# Tuning a minibinder against a tail fiber protein, one swap at a time

This site on a tail fiber protein from Gammaproteobacteria poses a mixed chemical problem. A helix exposes greasy side chains alongside charged ones, with loops close by, so a binder must cover the nonpolar surface without stranding the polar groups around it.

Target sequence: MSRILQMWEGMTGTVLPYALATAPTGWLLCDGAALTSGTAEHLRQALLDAGSPYGDDGSGNPLLPDLRGRHALGAGTGPSLTARALGDVGGEEDHALSVGEMPEHGHLVDTDTTSTAGSDGIAPVASGTGSATVQSGTAGNGAAHNNMPPFVVVNHIIKM

Starting binder, 76 residues: SNEYKEPYEDLVEFYEYLKKNGILPEEELEKIKEMLDEIDDTIISSKAAFEKFMYEKSKDDPASAFMYQMYAMAEQ

A model of the two together, with the target as the first chain:
């Protein structure tokens, strides 16, 4: 096997960011496309041998990773971190807070107390009101907020 | 034919690989085949002459440029 071919095959499966719209010769965009027989055969077989971690098309053809709109995350289990397998996906572009995600808070609501009129006093006191839980006016409408940091988009390419 | 055979034979092997594994479209493969046929038809007696020939061919089309890049990278 020539040095050219040894060098070429040594890079199969490498994923890189790429600033241009069209993948260079020998690379494919990481767009989730299926690899049919006769296309990028070395990469195709490597993905099949790995158990098609990015899925398949239902006909035995492995899919490429789909990095469109996604960040790459290292596979494995870092110390005190969640185990991540090749092909796992996650995250949210926006997020609506649930009540359980909010800091504890409350609002004081003025309630009239009843009092009995005092002798010679001019400050009447209303009587007979019980303690009641009073709902304040509401705020917020449950809208999702942005969950995307500032970003610039590039392509990702995978070596055939 | 080419008296500096090793690089030519390596390029032919790589061309067959590109074809077999569906790496390039047929139009690009035809350009590479034309380049390889021209190498085969040209008397090239040294590495320097081979590299000069490849460099000049690399200017003709993107497929020839790709083959020159691969040859040059493998020589490093």

The starting binder met the site mainly through its first and fifth helices and the loop after the first. Each step made one swap in the reference, meaning the best design so far. All structures and effects came from comparing computed models of the complex, and none was measured.

## Step 1: Y to G at position 71

Removing this ring from the fifth helix left predicted binding about the same. Tyrosine had only grazed target I4, as did glycine, so there was apparently little to lose. The reference stood.

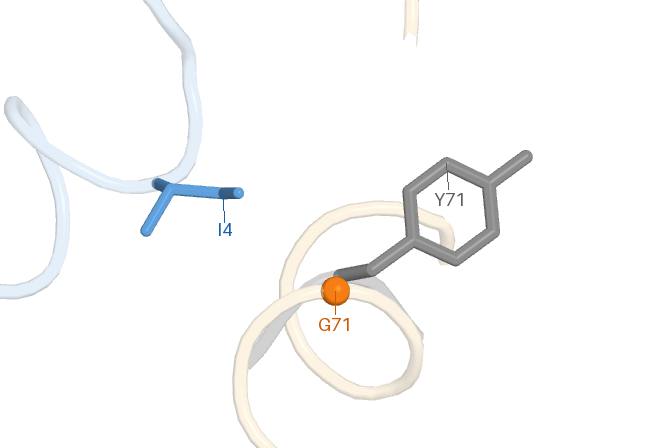
Y to G at position 71 near target I4, with the old side chain gray, the new one orange and target residues blue. Here and below, any dashes link polar atoms that lie close in one sampled model; the text follows the consensus of the predictions, so the two can differ.

## Step 2: N to R at position 21

Arginine here was predicted to weaken binding greatly, and was dropped. N21, ending the first helix, had rested against target E41 and formed backbone hydrogen bonds with target A40 and E41. Although a positive charge might seem to suit that glutamate, the variant could not be placed reliably on the target.

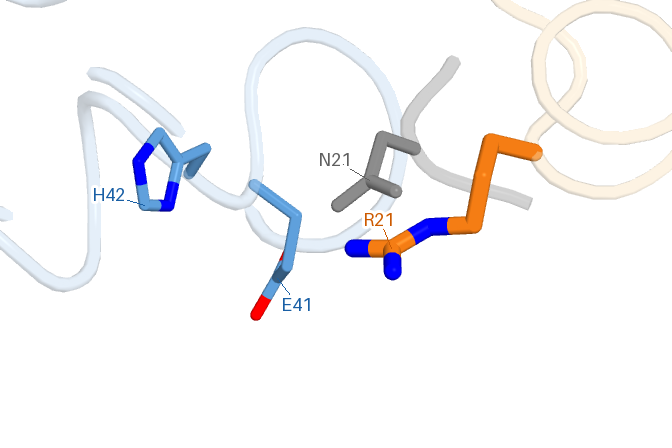
N to R at position 21, with target E41 and H42.

## Step 3: Y to F at position 71

Phenylalanine ranked about level with the reference and was not kept. It brushed target I4 just as tyrosine had. Together with the glycine result, this suggested that neither hydroxyl nor ring mattered much.

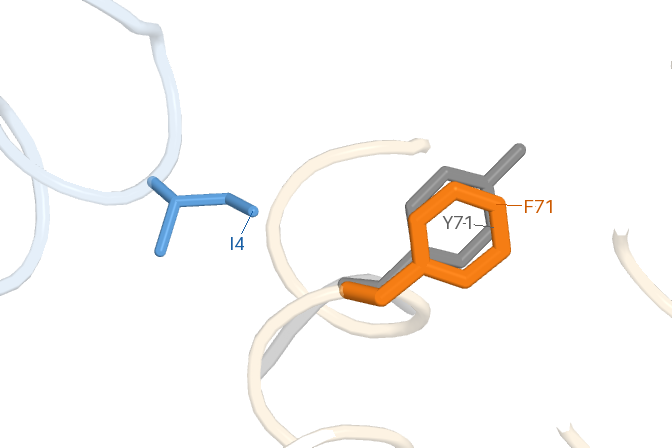
Y to F at position 71, with target I4.

## Step 4: L to A at position 11

This truncation was expected to hurt, so leucine stayed. From the first helix, L11 had pressed against target I4, which alanine no longer touched consistently. Binder M70 also lost I4, while binder F14 gained target L5. The shorter side chain probably left I4 poorly covered.

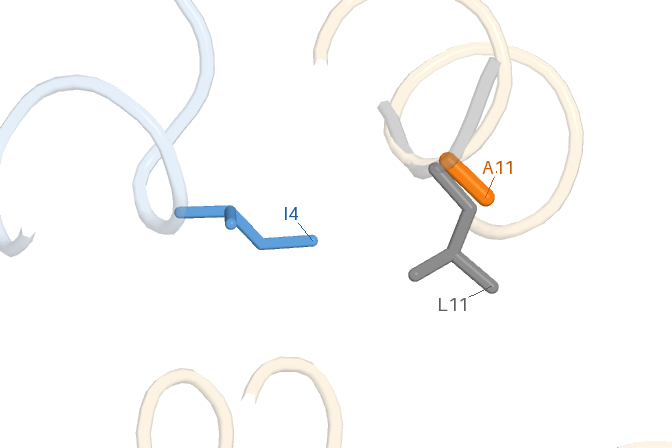
L to A at position 11, with target I4.

## Step 5: D to R at position 10

The charge reversal ranked worse and was discarded. Both first-helix side chains lay against target S2, but arginine brought positive charge near target R3, a likely source of repulsion. Binder E13 also lost its hydrogen bond to the S2 backbone, although binder A74 gained a backbone bond to R3.

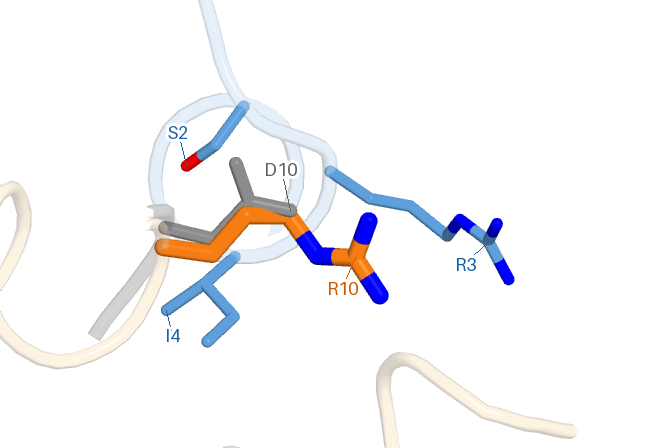
D to R at position 10, with target S2, R3 and I4.

## Step 6: L to I at position 24

Isoleucine made no real difference to predicted binding, and leucine remained. These similarly sized nonpolar residues both only skimmed target T25 from the binder's loop.

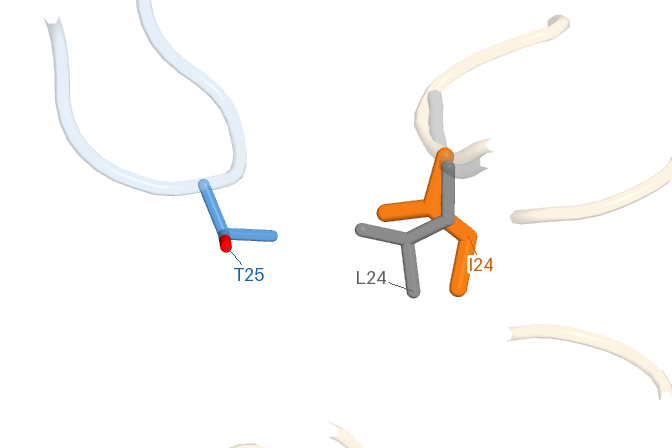
L to I at position 24, with target T25.

## Step 7: N to K at position 21

With lysine, the design ranked far worse and was set aside. Asparagine's hold on target A40 and E41 gave way to an uncertain placement, as with arginine. A long, positive side chain may disturb the turn that presents this stretch of backbone.

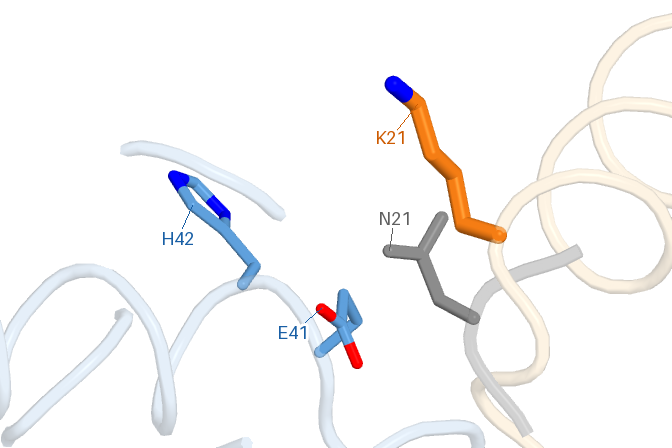
N to K at position 21, with target E41 and H42.

## Step 8: E to R at position 75

Predicted binding hardly moved, and the reference was unchanged. A salt bridge to target R3 became a pairing of like charges, while binder F14 picked up target L5. The contacts did not explain this tolerance, though a residue so near the chain's end may move aside easily.

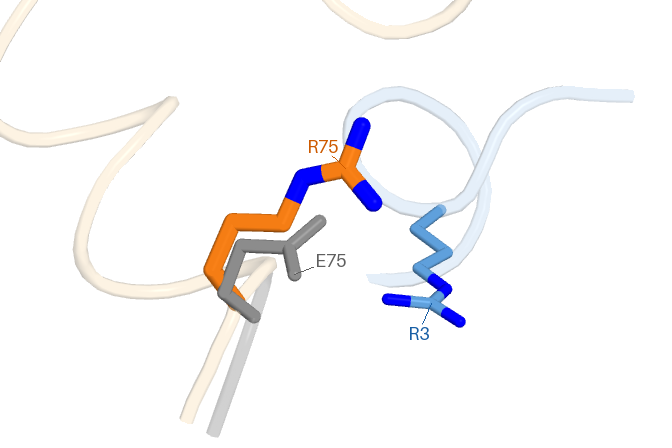
E to R at position 75, with target R3.

## Step 9: M to V at position 70

Valine was expected neither to help nor to hurt, and was not adopted. From the fifth helix, methionine had spanned target I4, M7 and W8. Valine reached only I4, and binder A74 lost touch with target R3. Those lost contacts seemingly contributed little.

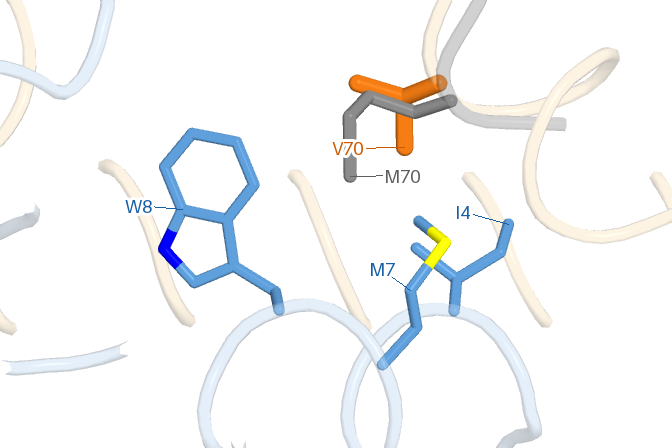
M to V at position 70, with target I4, M7 and W8.

## Step 10: M to I at position 70

Isoleucine ranked about the same, leaving methionine in place. It covered the same nonpolar patch of target I4, M7 and W8. Binder F14 gained target L5 and binder A74 a backbone hydrogen bond to target R3, without evident benefit.

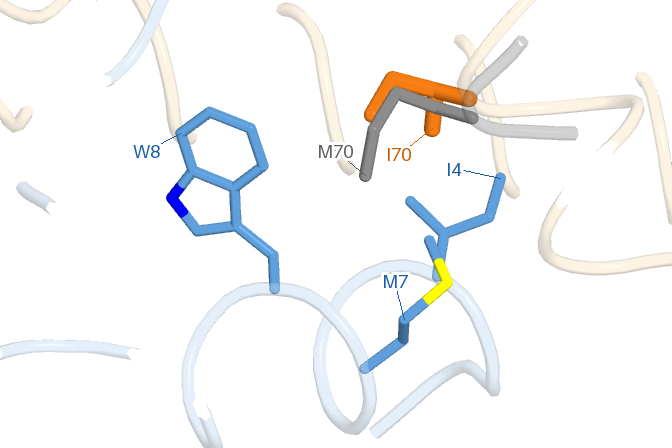
M to I at position 70, with target I4, M7 and W8.

## Step 11: L to K at position 24

Lysine was predicted to bind far worse and was rejected. Leucine's faint contact with target T25 could not explain why the variant had no dependable binding position. Since isoleucine was tolerated, a nonpolar residue here may support the binder's own loop.

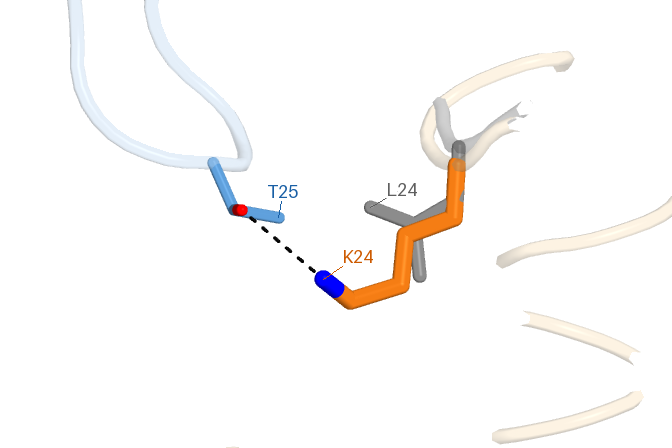
L to K at position 24, with target T25.

## Step 12: I to N at position 23

This loop swap was predicted to strengthen binding, and it became the reference. Asparagine kept isoleucine's contacts with target W8 and M160 and added a hydrogen bond to W8. Binder L18 also reached W8, and binder A74 made a backbone bond to target R3. A small amide plausibly suited tryptophan, whose greasy ring carries a polar NH.

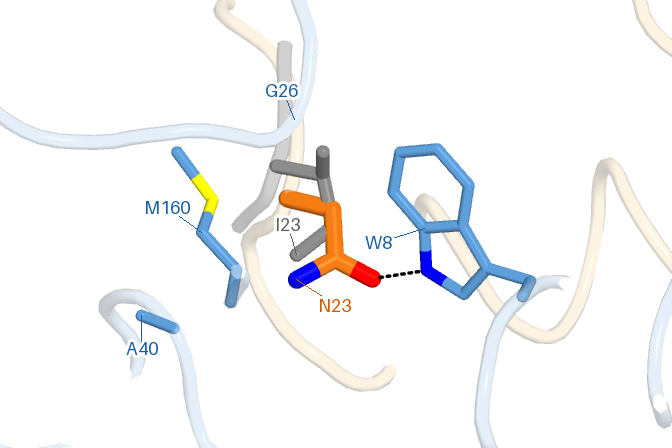
I to N at position 23, with target W8, G26, A40 and M160.

## Step 13: G to R at position 22

Arginine ranked far worse than the new reference, so glycine stayed. The loop's backbone hydrogen bond shifted from target A40 to T39, with arginine lying against target G38. Binder F14 and N23 gained contacts, but binder E13 lost its hydrogen bonds to target S2, and binder Y17 its bond to target H42. Glycine probably allowed a turn that arginine distorted.

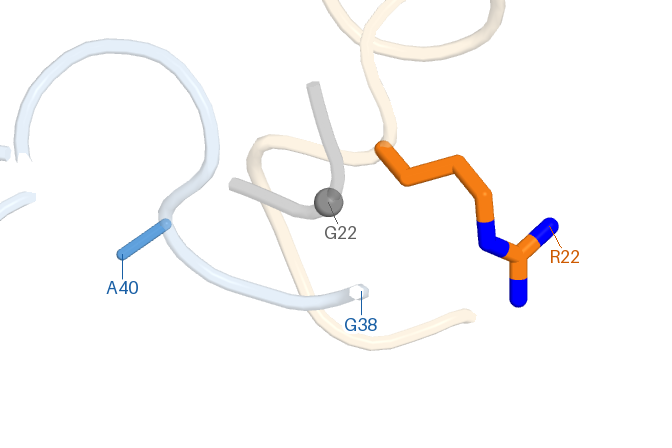
G to R at position 22, with target G38 and A40.

## Step 14: E to D at position 13

Shortening this acid was predicted to weaken binding, and glutamate was retained. From the first helix, E13 had hydrogen bonded to target S2, including its backbone, and leaned on target L5. Aspartate held no lasting contact. With the charge unchanged, reach was the likely issue.

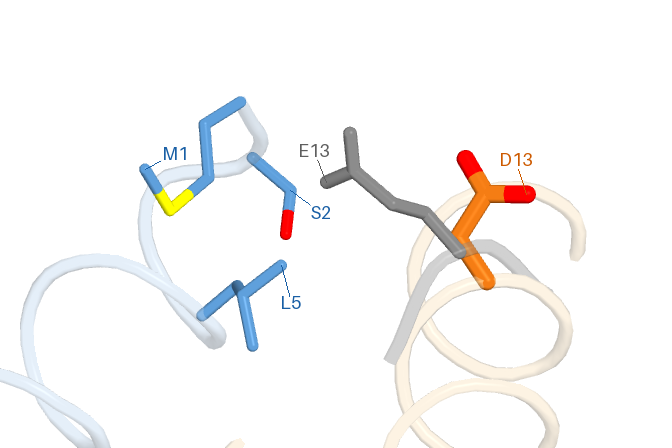
E to D at position 13, with target M1, S2 and L5.

## Step 15: M to W at position 70

Tryptophan was expected to help, and joined N23 in the reference. Methionine had by then been touching target I4 and W8. The broad ring gave up I4, kept W8 and reached target M7, M11 and K159. Neither valine nor isoleucine had extended to M11 or K159, so that added coverage may explain the gain.

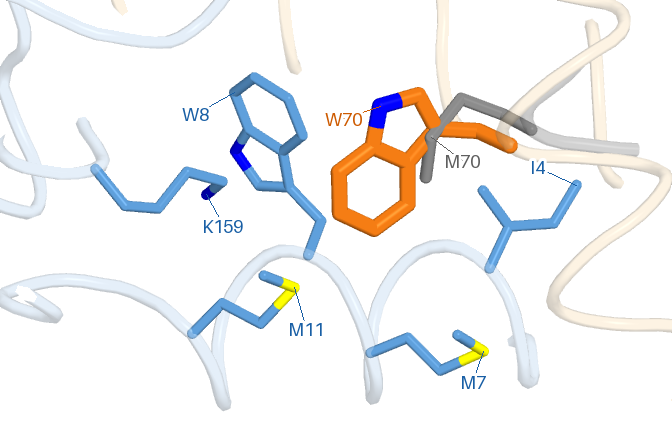
M to W at position 70, with target I4, M7, W8, M11 and K159.

## Step 16: E to K at position 28

The lysine variant was predicted to bind better and was carried forward. Glutamate, in the second helix, had made no persistent target contact. Lysine hydrogen bonded to target T25, and binder N23 settled against target M160. A long hydrogen bond donor seemed to suit this edge of the site.

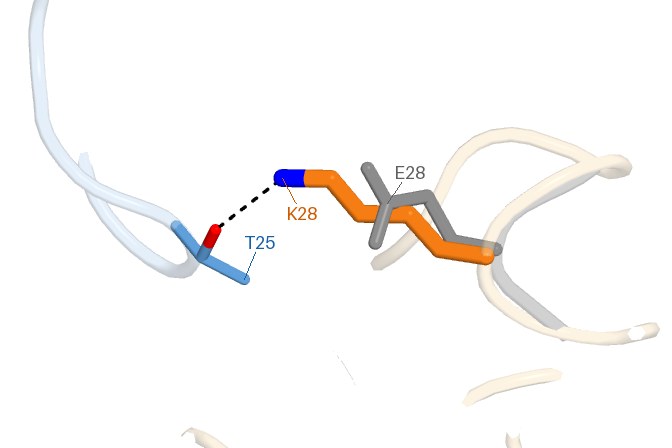
E to K at position 28, with target T25.

## Step 17: T to N at position 42

Asparagine left the ranking essentially unchanged and was not kept. Neither residue engaged the target consistently from the third helix, so no effect was the natural expectation.

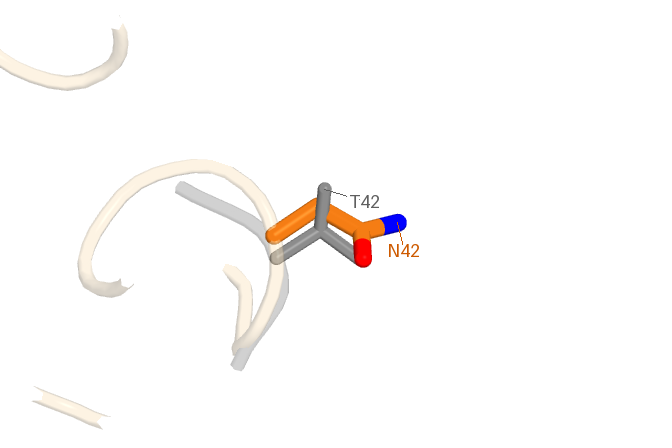
T to N at position 42, with no target residue close enough to be drawn.

## The resulting design

The best design carried I to N at position 23, M to W at position 70 and E to K at position 28. It ranked far better than the start, with a confidently modelled interface. Binder N23 still touched target W8 and M160, but its hydrogen bond to W8 was absent, making that explanation tentative.

Final binder: SNEYKEPYEDLVEFYEYLKKNGNLPEEKLEKIKEMLDEIDDTIISSKAAFEKFMYEKSKDDPASAFMYQWYAMAEQ

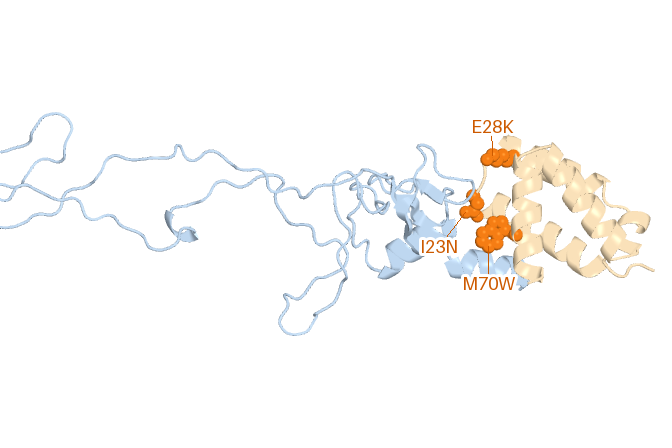
The whole final complex, with the target pale blue, the binder pale orange and side chains that differ from the start as orange spheres.

## What this target wants from a binder

The predictions favored nonpolar cover for target I4, L5, M7 and W8. Binder L11 needed more bulk than alanine, and a large aromatic at binder position 70 extended the cover to target M11 and K159. Binder F14, Y17, L18, F66, M73 and A74 also lined this surface, but were never varied.

Around that core, the models preferred polar groups of suitable length: binder E13 for target S2, N23 beside target W8, and K28 for target T25. They also favored keeping binder N21 and G22, whose backbones met the target at A40 and E41, and a nonpolar residue at binder position 24.

The swaps predicted to hurt were arginine at binder positions 10, 21 or 22, lysine at 21 or 24, and shorter side chains at 11 or 13. Binder positions 42, 71 and 75 appeared indifferent to the swaps tried.